The starting design was an antibody Fv directed at the large ribosomal subunit protein bL27, with loops from both chains resting on a patch of the target's strands and loops. The structures and binding effects described here were inferred by computation, not observed in experiments.

Target: MAHKKAGGSSRNGRDSEGRRLGVKKFGGEIVVSGNIILRQRGTKYHPGANVGLGKDHTIFATTPGNVKFHKGFRGRMFVSVVAEA

Starting design: VH: EVQLVESGGGLVQPGRSLKLSCLASGSTDNIAYMKWIRQAPGKGLEWVASIILVGSDIYYADTVKGRFTISRDNARNTLYLQMTSLRSEDTALYYCAALEPSDDDDQDEFWGPGTVVTVSS VL: EIVLTQSPTTMAASPGEKVTLNCLASSSIYYVTWYQQKSGASPKLWIYGRSNLVSGVPNRFSGSGSGTSYSLAISSMEAEDVATYYCLHETRNNELTFGAGTKLELK

Computed backbone of the complex, before any changes:
């Protein structure tokens, strides 16, 4: 295959429920207050420090900083915004 | 779309109090941040206070700390600024602004037209 | 703690000229946000993050900079661009600081 470009074997297997689910900001990315970090149906990712969780389970930054994905209590995945790059 | 309308401004003597209101209408369910910004006549913008509605975190500028109180009535979709011990330096047009969480390409803020506060003998 | 210094205080430009407005931070920051305010109107968010234009902002606008030095540029001045432009920094403690503004006029 043409070296792992995003266009591998299938491009359009997206969920037809109308929302574009998934991670919008990766670990280490800089965000501002109000930036959406990820959209999800449930709490696959839990809100950590300096993020909010919307009614639709969207995780967004509540302060400027860098995105950090990390495991927390009982092995659950958390998303935080931290001061360090 | 969110619309914001401020009210409660007026002419008051130094040392008195005023309570400003900011009514949010339209599609308000996703508002996550609200703030007060003021602008003295012929001057620039100055931040006054913010509230992050998720978790109810509150922040004040040093110039108003201890004198002003920001609060919100979620049932009425109204943001308040209780101002006490008013000084002539508090004379300004007071704006209310709101922010919804958004993708990078879709970030926007909503602002009201402001309410005038004049502190003068 | 962070002071934003905007220069020039006032600038005039003819239609079609390139315009550059500067925002200098007192210490290193990651980005500034820009607001446009027309006379008699509320401020509008204009450029946020490092260089993202708000929906509806003409493509002749751009934001750039790093460290202590940031700028807003207009590739070709138009009459509708007459306004005062403010840069803003939000600290990691959610404290907001505005620059004093640059008033852009039509020559």
């Amino acid at each position: 295959m043409a070296h792992k470009k995003a266009g591998g074997s299938s491009r359009n297997g997206r969920d037809s429920e109308g929302r574009r689910l998934g991670v919008k900001k990766f670990g280490g990315e800089i965000v501002v207050s109000g930036n959406i970090i990820l959209r999800q149906r449930g709490t696959k990712y839990h809100p950590g420090a300096n993020v909010g969780l919307g009614k639709d389970h969207t995780i967004f930054a509540t302060t400027p900083g860098n995105v950090k994905f990390h495991k927390g209590f009982r092995g659950r995945m958390f998303v935080s915004v931290v001061a360090e790059a | 779309e969110v619309q914001l309308v401020e009210s409660g401004g007026g002419l008051v003597q130094p040392g008195r109090s005023l309570k400003l209101s900011c009514l949010a209408s339209g599609s308000t369910d996703n508002i996550a941040y609200m703030k007060w910004i003021r602008q003295a006549p012929g001057k620039g913008l100055e931040w006054v206070a913010s509230i992050i509605l998720v978790g109810s975190d509150i922040y004040y500028a040093d110039t108003v700390k201890g004198r002003f109180t920001i609060s919100r009535d979620n049932a009425r979709n109204t943001l308040y600024l209780q101002m006490t011990s008013l000084r002539s330096e508090d004379t300004a047009l007071y704006y209310c602004a709101a922010l919804e969480p958004s993708d990078d390409d879709d970030q926007d803020e909503f602002w009201g037209p402001g309410t005038v506060v004049t502190v003068s003998s | 703690e962070i002071v934003l210094t905007q220069s020039p205080t006032t600038m005039a430009a003819s239609p079609g000229e390139k315009v550059t407005l500067n925002c200098l931070a007192s210490s290193s920051i990651y980005y500034v946000t820009w607001y446009q305010q027309k006379s008699g109107a509320s401020p509008k968010l204009w450029i946020y993050g490092r260089s993202n234009l708000v929906s509806g902002v003409p493509n002749r606008f751009s934001g750039s900079g790093s460290g202590t030095s940031y700028s807003l540029a207009i590739s070709s001045m138009e009459a509708e661009d007459v306004a005062t432009y403010y840069c803003l920094h939000e600290t990691r403690n959610n404290e907001l600081t505005f620059g004093a503004g640059t008033k852009l006029e039509l020559k």

Numbering runs sequentially along each chain. Heavy Ala32, Tyr33 and Pro101 gathered around target Phe60, while heavy Asp103 and Asp104 formed salt bridges with target Arg39 and Lys25. Light Tyr30 and Tyr31 lay against target Ile30, and light Glu90, Arg92 and Asn94 met the target's Thr62 to Pro64 loop. Each mutant was compared with the parent sequence, meaning the best design up to that point.

The first mutant combined heavy Tyr33 to Asp, heavy Leu99 to Met and light Glu90 to Met, and ranked worse. Heavy Tyr33 had hydrogen-bonded to the target backbone, and light Glu90 to target Ser33. Losing either could have mattered, but the mutant could not be placed reliably, so its contacts were unknown.

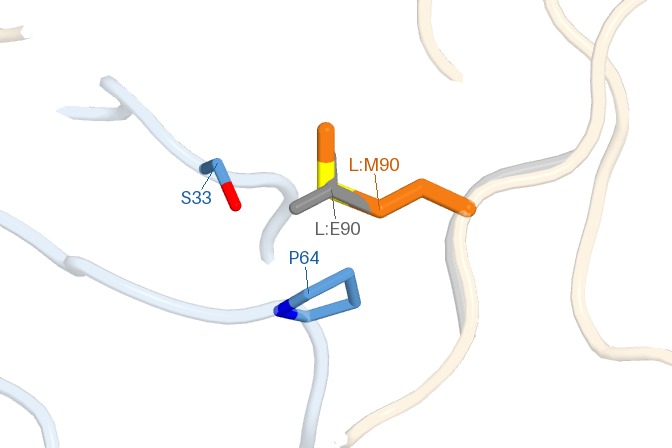
Light Glu90 to Met on the parent pose near target Ser33 and Pro64, with the old side chain gray, the new orange and the target blue. Each close-up shows one of several predicted models, with close polar atoms joined by dashes; the text counts only contacts that most of the models share.

Heavy Ala32 to Leu, heavy Pro101 to Asp and light Glu90 to Ser together scored below the parent sequence, again without a dependable pose. Both heavy positions had touched target Phe60, an unpromising neighbor for a carboxylate, although the light substitution could equally have been responsible.

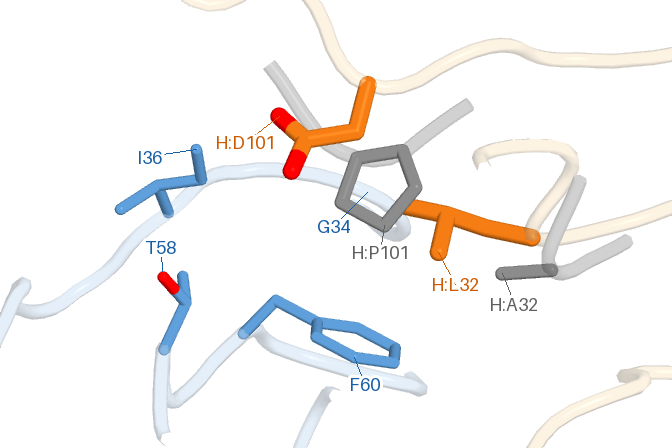
Heavy Pro101 to Asp and Ala32 to Leu on the parent pose, near target Ile36 and Phe60.

With heavy Pro101 to Leu and light Tyr30 to Leu, predicted affinity rose, and both were kept. Where proline had met only target Phe60, heavy Leu101 also reached target Gly34 and Ile36, plausibly burying more nonpolar surface. Light Leu30 left target Ile30 for Gly65 and Glu84, hydrogen-bonding to the latter through its backbone. The pair prevailed despite losing the salt bridge to target Lys25.

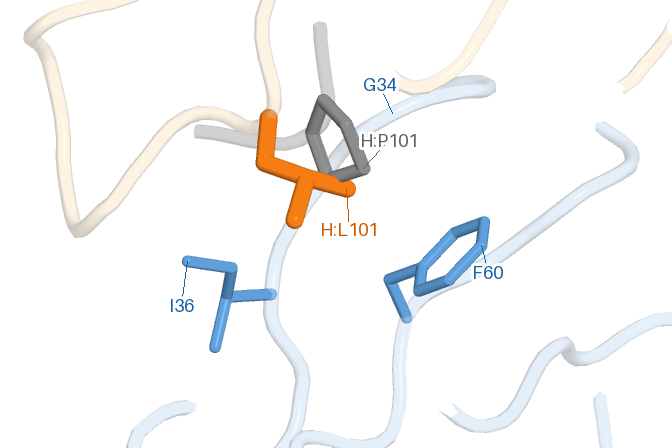
Heavy Pro101 to Leu beside target Gly34, Ile36 and Phe60.

A mutant carrying heavy Tyr33 to Lys, heavy Asp104 to Leu and light Asn94 to Arg was predicted to bind far more weakly. Its placement was uncertain. Heavy Asp104 had only grazed the target, so suspicion fell on the other two positions, which had both hydrogen-bonded to the backbone of target Thr62.

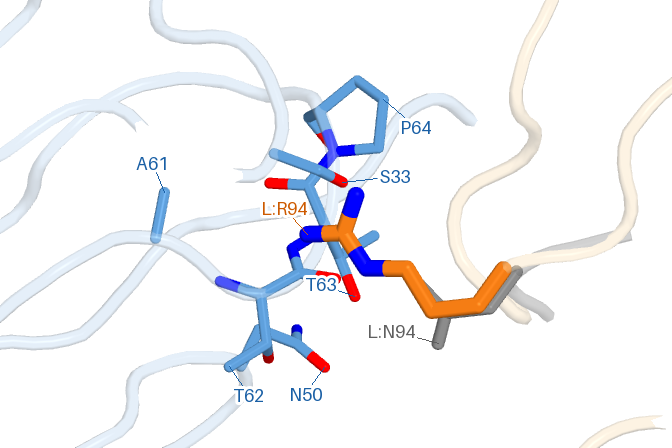
Light Asn94 to Arg on the parent pose, near target Thr62, Thr63 and Pro64.

Heavy Ile52 to Leu, heavy Leu99 to Asn and light Asn94 to Asp ranked far worse, with no trustworthy pose. Heavy Ile52 had rested on target Thr62, and light Asn94 had bonded to its backbone. Aspartate resembles asparagine in shape but cannot donate a side-chain hydrogen bond, one possible explanation.

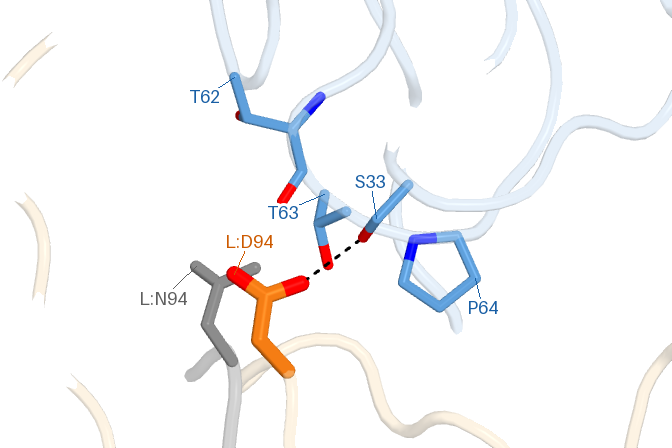
Light Asn94 to Asp near target Ser33, Thr62, Thr63 and Pro64.

For heavy Asp29 to Tyr, heavy Gln107 to Ile and light Asn94 to Asp, the predicted effect was strongly negative and the pose unresolved. Heavy Asp29 had made no lasting contact, while heavy Gln107 had bonded to the backbone of target Ser33. The recurrence of light Asp94 made it a suspect, though it had not been tested alone.

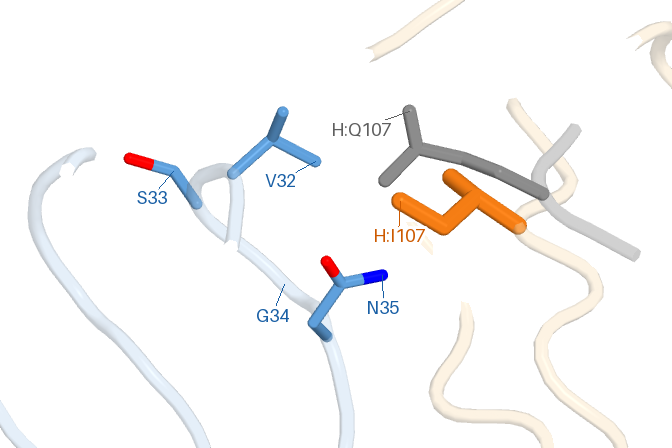
Heavy Gln107 to Ile near target Val32, Ser33, Gly34 and Asn35.

Heavy Asp103 to Glu, light Arg92 to Leu and light Asn94 to Tyr scored far below the parent sequence and could not be positioned with confidence. The original residues had supplied a salt bridge to target Arg39 and hydrogen bonds to the backbones of target Glu84 and Thr62. Glutamate preserved the charge, whereas leucine had no polar group to replace arginine's.

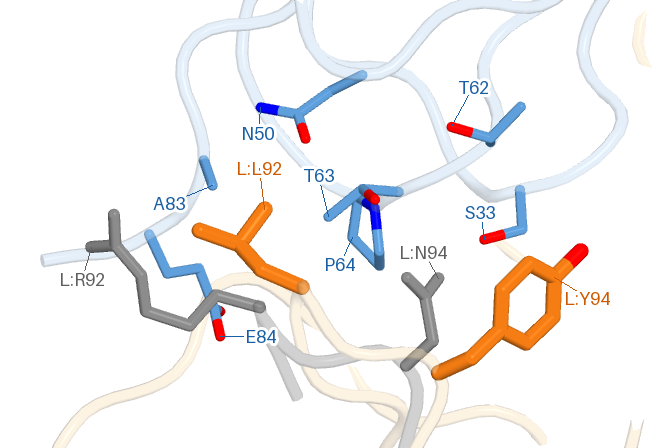
Light Arg92 to Leu and Asn94 to Tyr on the parent pose, near target Thr62, Ala83 and Glu84.

Light Glu90 to Arg, alone, made predicted affinity fall sharply. The glutamate had hydrogen-bonded to target Ser33 and lain against target Pro64. No reliable pose emerged, but a longer, oppositely charged side chain probably could not reproduce that fit.

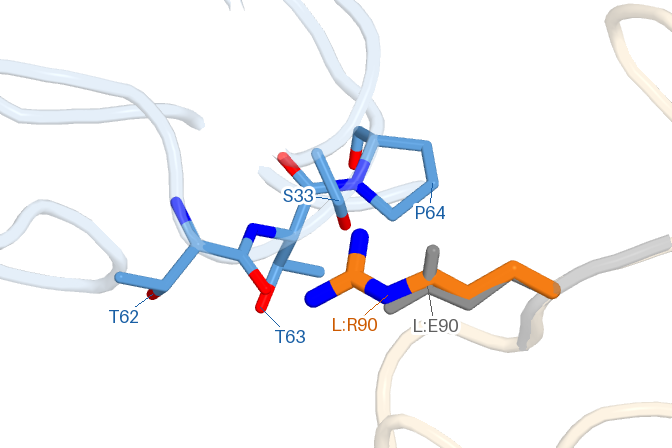
Light Glu90 to Arg on the parent pose, near target Ser33 and Pro64.

Heavy Ala32 to Ile, also alone, was predicted to bind more tightly and was carried forward. Alanine had by now only brushed target Phe60, whereas isoleucine settled against it and target Gly34, suggesting room for a larger hydrophobic group. The pose also shifted: heavy Asp105 gained a salt bridge to target Lys24, and heavy Asp103 lost its bridge to target Arg39.

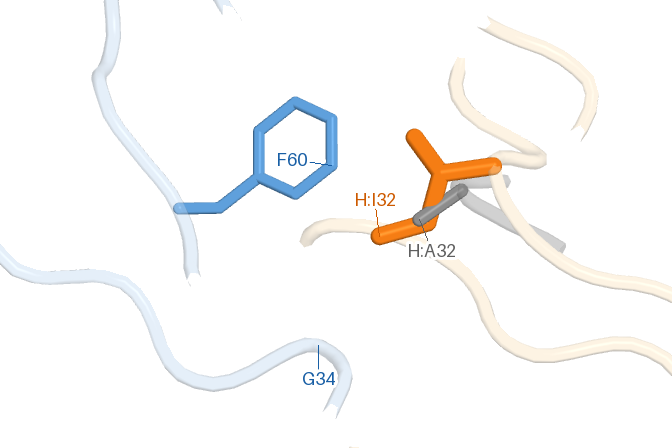
Heavy Ala32 to Ile beside target Gly34 and Phe60.

Heavy Tyr33 to Phe, light Ile29 to Val and light Thr91 to Asn scored above the parent sequence and joined it. The tyrosine's contacts had dwindled to target Ser33, while phenylalanine also covered target Gly34, Phe60 and Thr62, implying that the ring mattered more than the hydroxyl. Both light positions remained marginal, but light Tyr31 gained a hydrogen bond to the backbone of target Val31 and the Arg39 salt bridge returned, so credit could not be apportioned.

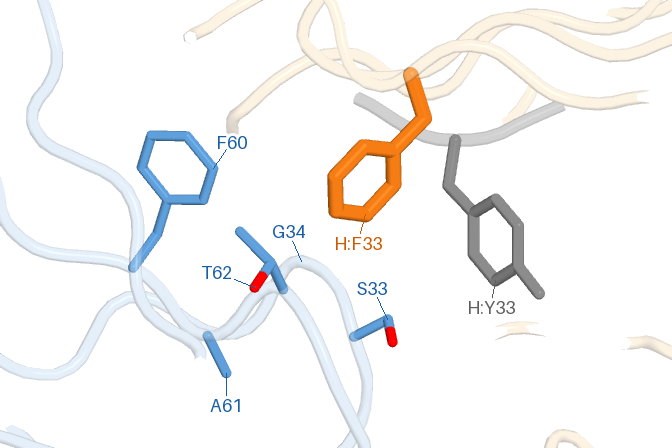
Heavy Tyr33 to Phe beside target Ser33, Gly34, Phe60 and Thr62.

Heavy Leu99 to Gln with light Arg92 to Tyr ranked far worse. Glutamine added a hydrogen bond to the backbone of target Ser33, which leucine had scarcely reached. Tyrosine kept arginine's contact with target Ala83 but lost its bond to the Glu84 backbone, and light Leu30 and His89 lost their bonds to that target residue too. This unraveling was the likely cost.

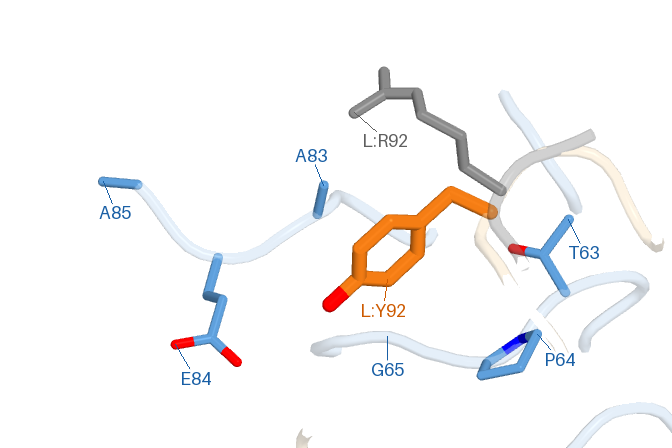
Light Arg92 to Tyr near target Pro64, Ala83 and Glu84.

The predicted effect of heavy Gly55 to Asn, Leu99 to Gln and Gln107 to Ile was positive, and all three were retained. Heavy Gln99 again bonded to the backbone of target Ser33, and heavy Ile107 extended glutamine's contact with target Val32 to Gly34. Heavy residue 55 had no steady contact in either form. Heavy Gln99 and Ile107 had each appeared in a losing mutant, which suggested that their companions had caused those losses.

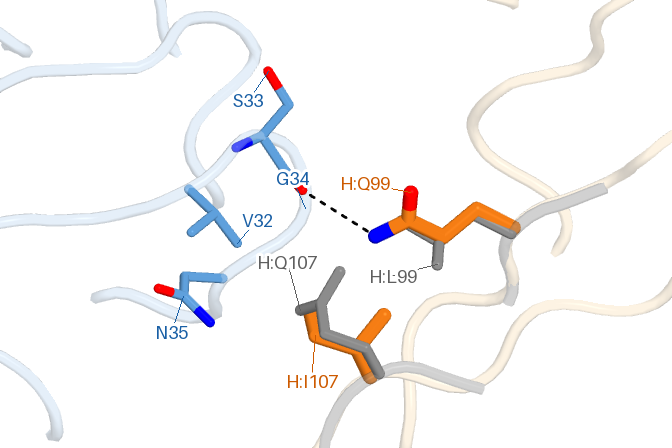
Heavy Gln107 to Ile and Leu99 to Gln beside target Val32, Ser33 and Gly34.

Light Leu30 to Asn with light Glu90 to Phe was predicted to bind much more weakly, and its pose was indeterminate. Leucine had lain against target Gly65 and Glu84. Phenylalanine could not keep glutamate's hydrogen bond to target Ser33, consistent with the earlier losses at light position 90.

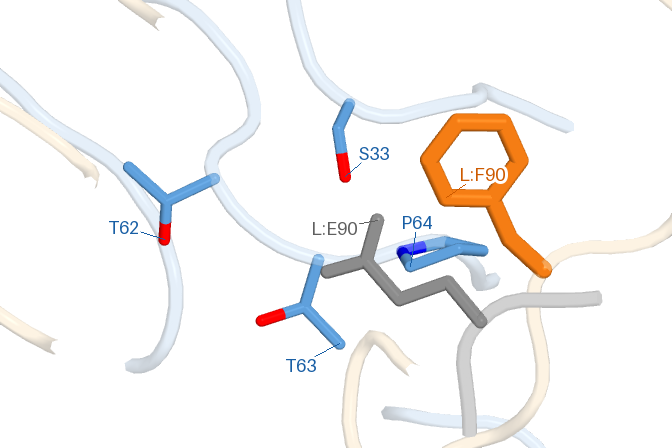
Light Glu90 to Phe near target Ser33, Thr62, Thr63 and Pro64.

Heavy Asp105 to Asn with light Arg50 to Met left predicted affinity about unchanged, and neither was adopted. Their contacts with target Lys24 and Ile30, respectively, faded. Either these mattered little or a regained salt bridge between heavy Asp103 and target Arg39 compensated.

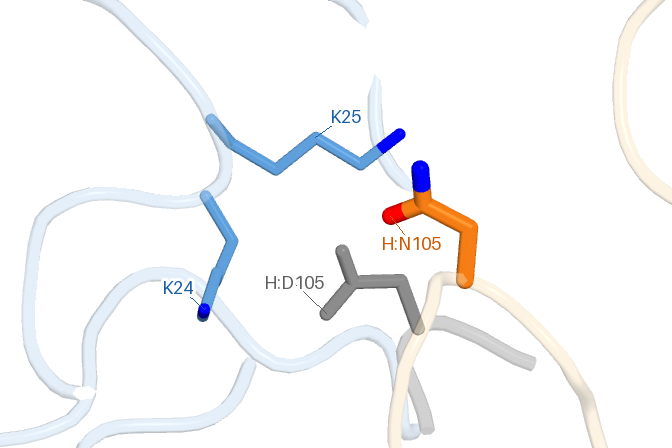
Heavy Asp105 to Asn near target Lys24 and Lys25.

Heavy Asp104 to Tyr scored level with the parent sequence, which stayed in place. Aspartate had skimmed target Ile36 and Arg39, while tyrosine reached target Gly18, a new contact that brought no evident benefit.

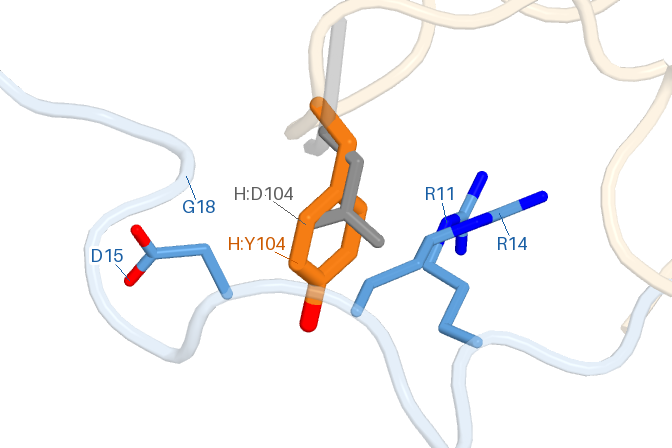
Heavy Asp104 to Tyr near target Arg14, Asp15 and Gly18, with the parent laid onto the new pose.

The best design overall carried heavy Ile32, Phe33, Asn55, Gln99, Leu101 and Ile107 with light Val29, Leu30 and Asn91. It ranked far better than the start, with a confidently predicted interface.

Final design: VH: EVQLVESGGGLVQPGRSLKLSCLASGSTDNIIFMKWIRQAPGKGLEWVASIILVNSDIYYADTVKGRFTISRDNARNTLYLQMTSLRSEDTALYYCAAQELSDDDDIDEFWGPGTVVTVSS VL: EIVLTQSPTTMAASPGEKVTLNCLASSSVLYVTWYQQKSGASPKLWIYGRSNLVSGVPNRFSGSGSGTSYSLAISSMEAEDVATYYCLHENRNNELTFGAGTKLELK

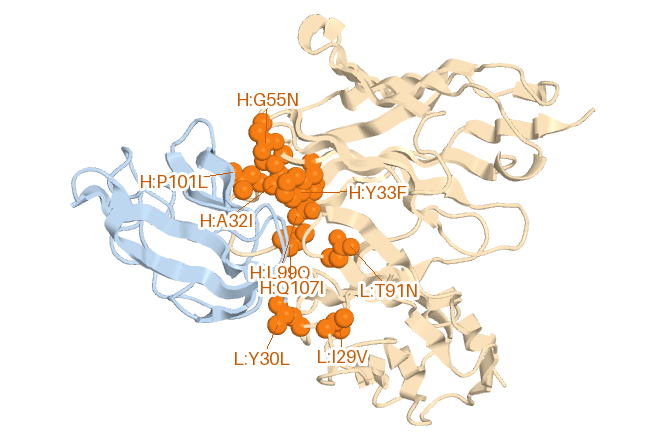
The final complex, with the target pale blue, the binder pale orange and substituted side chains as orange spheres.

The predictions favored hydrophobic cover for target Phe60, Ile36 and Val32, supplied by aliphatic side chains at heavy 32, 101 and 107 and an aromatic ring at heavy 33. Around this they favored specific polar partners: light Glu90 and heavy Gln99 for target Ser33, light Asn94 for the target Thr62 backbone, and light Arg92, supported by Leu30 and His89, for target Glu84. Of these preferences, only heavy Ile32 and light Glu90 were backed by single substitutions. The predictions argued against replacing light Glu90, Arg92 or Asn94, or putting charge at heavy 33 or 101, since every mutant that did so ranked worse. The acidic side chains at heavy 104 and 105 appeared replaceable, with little predicted gain or loss.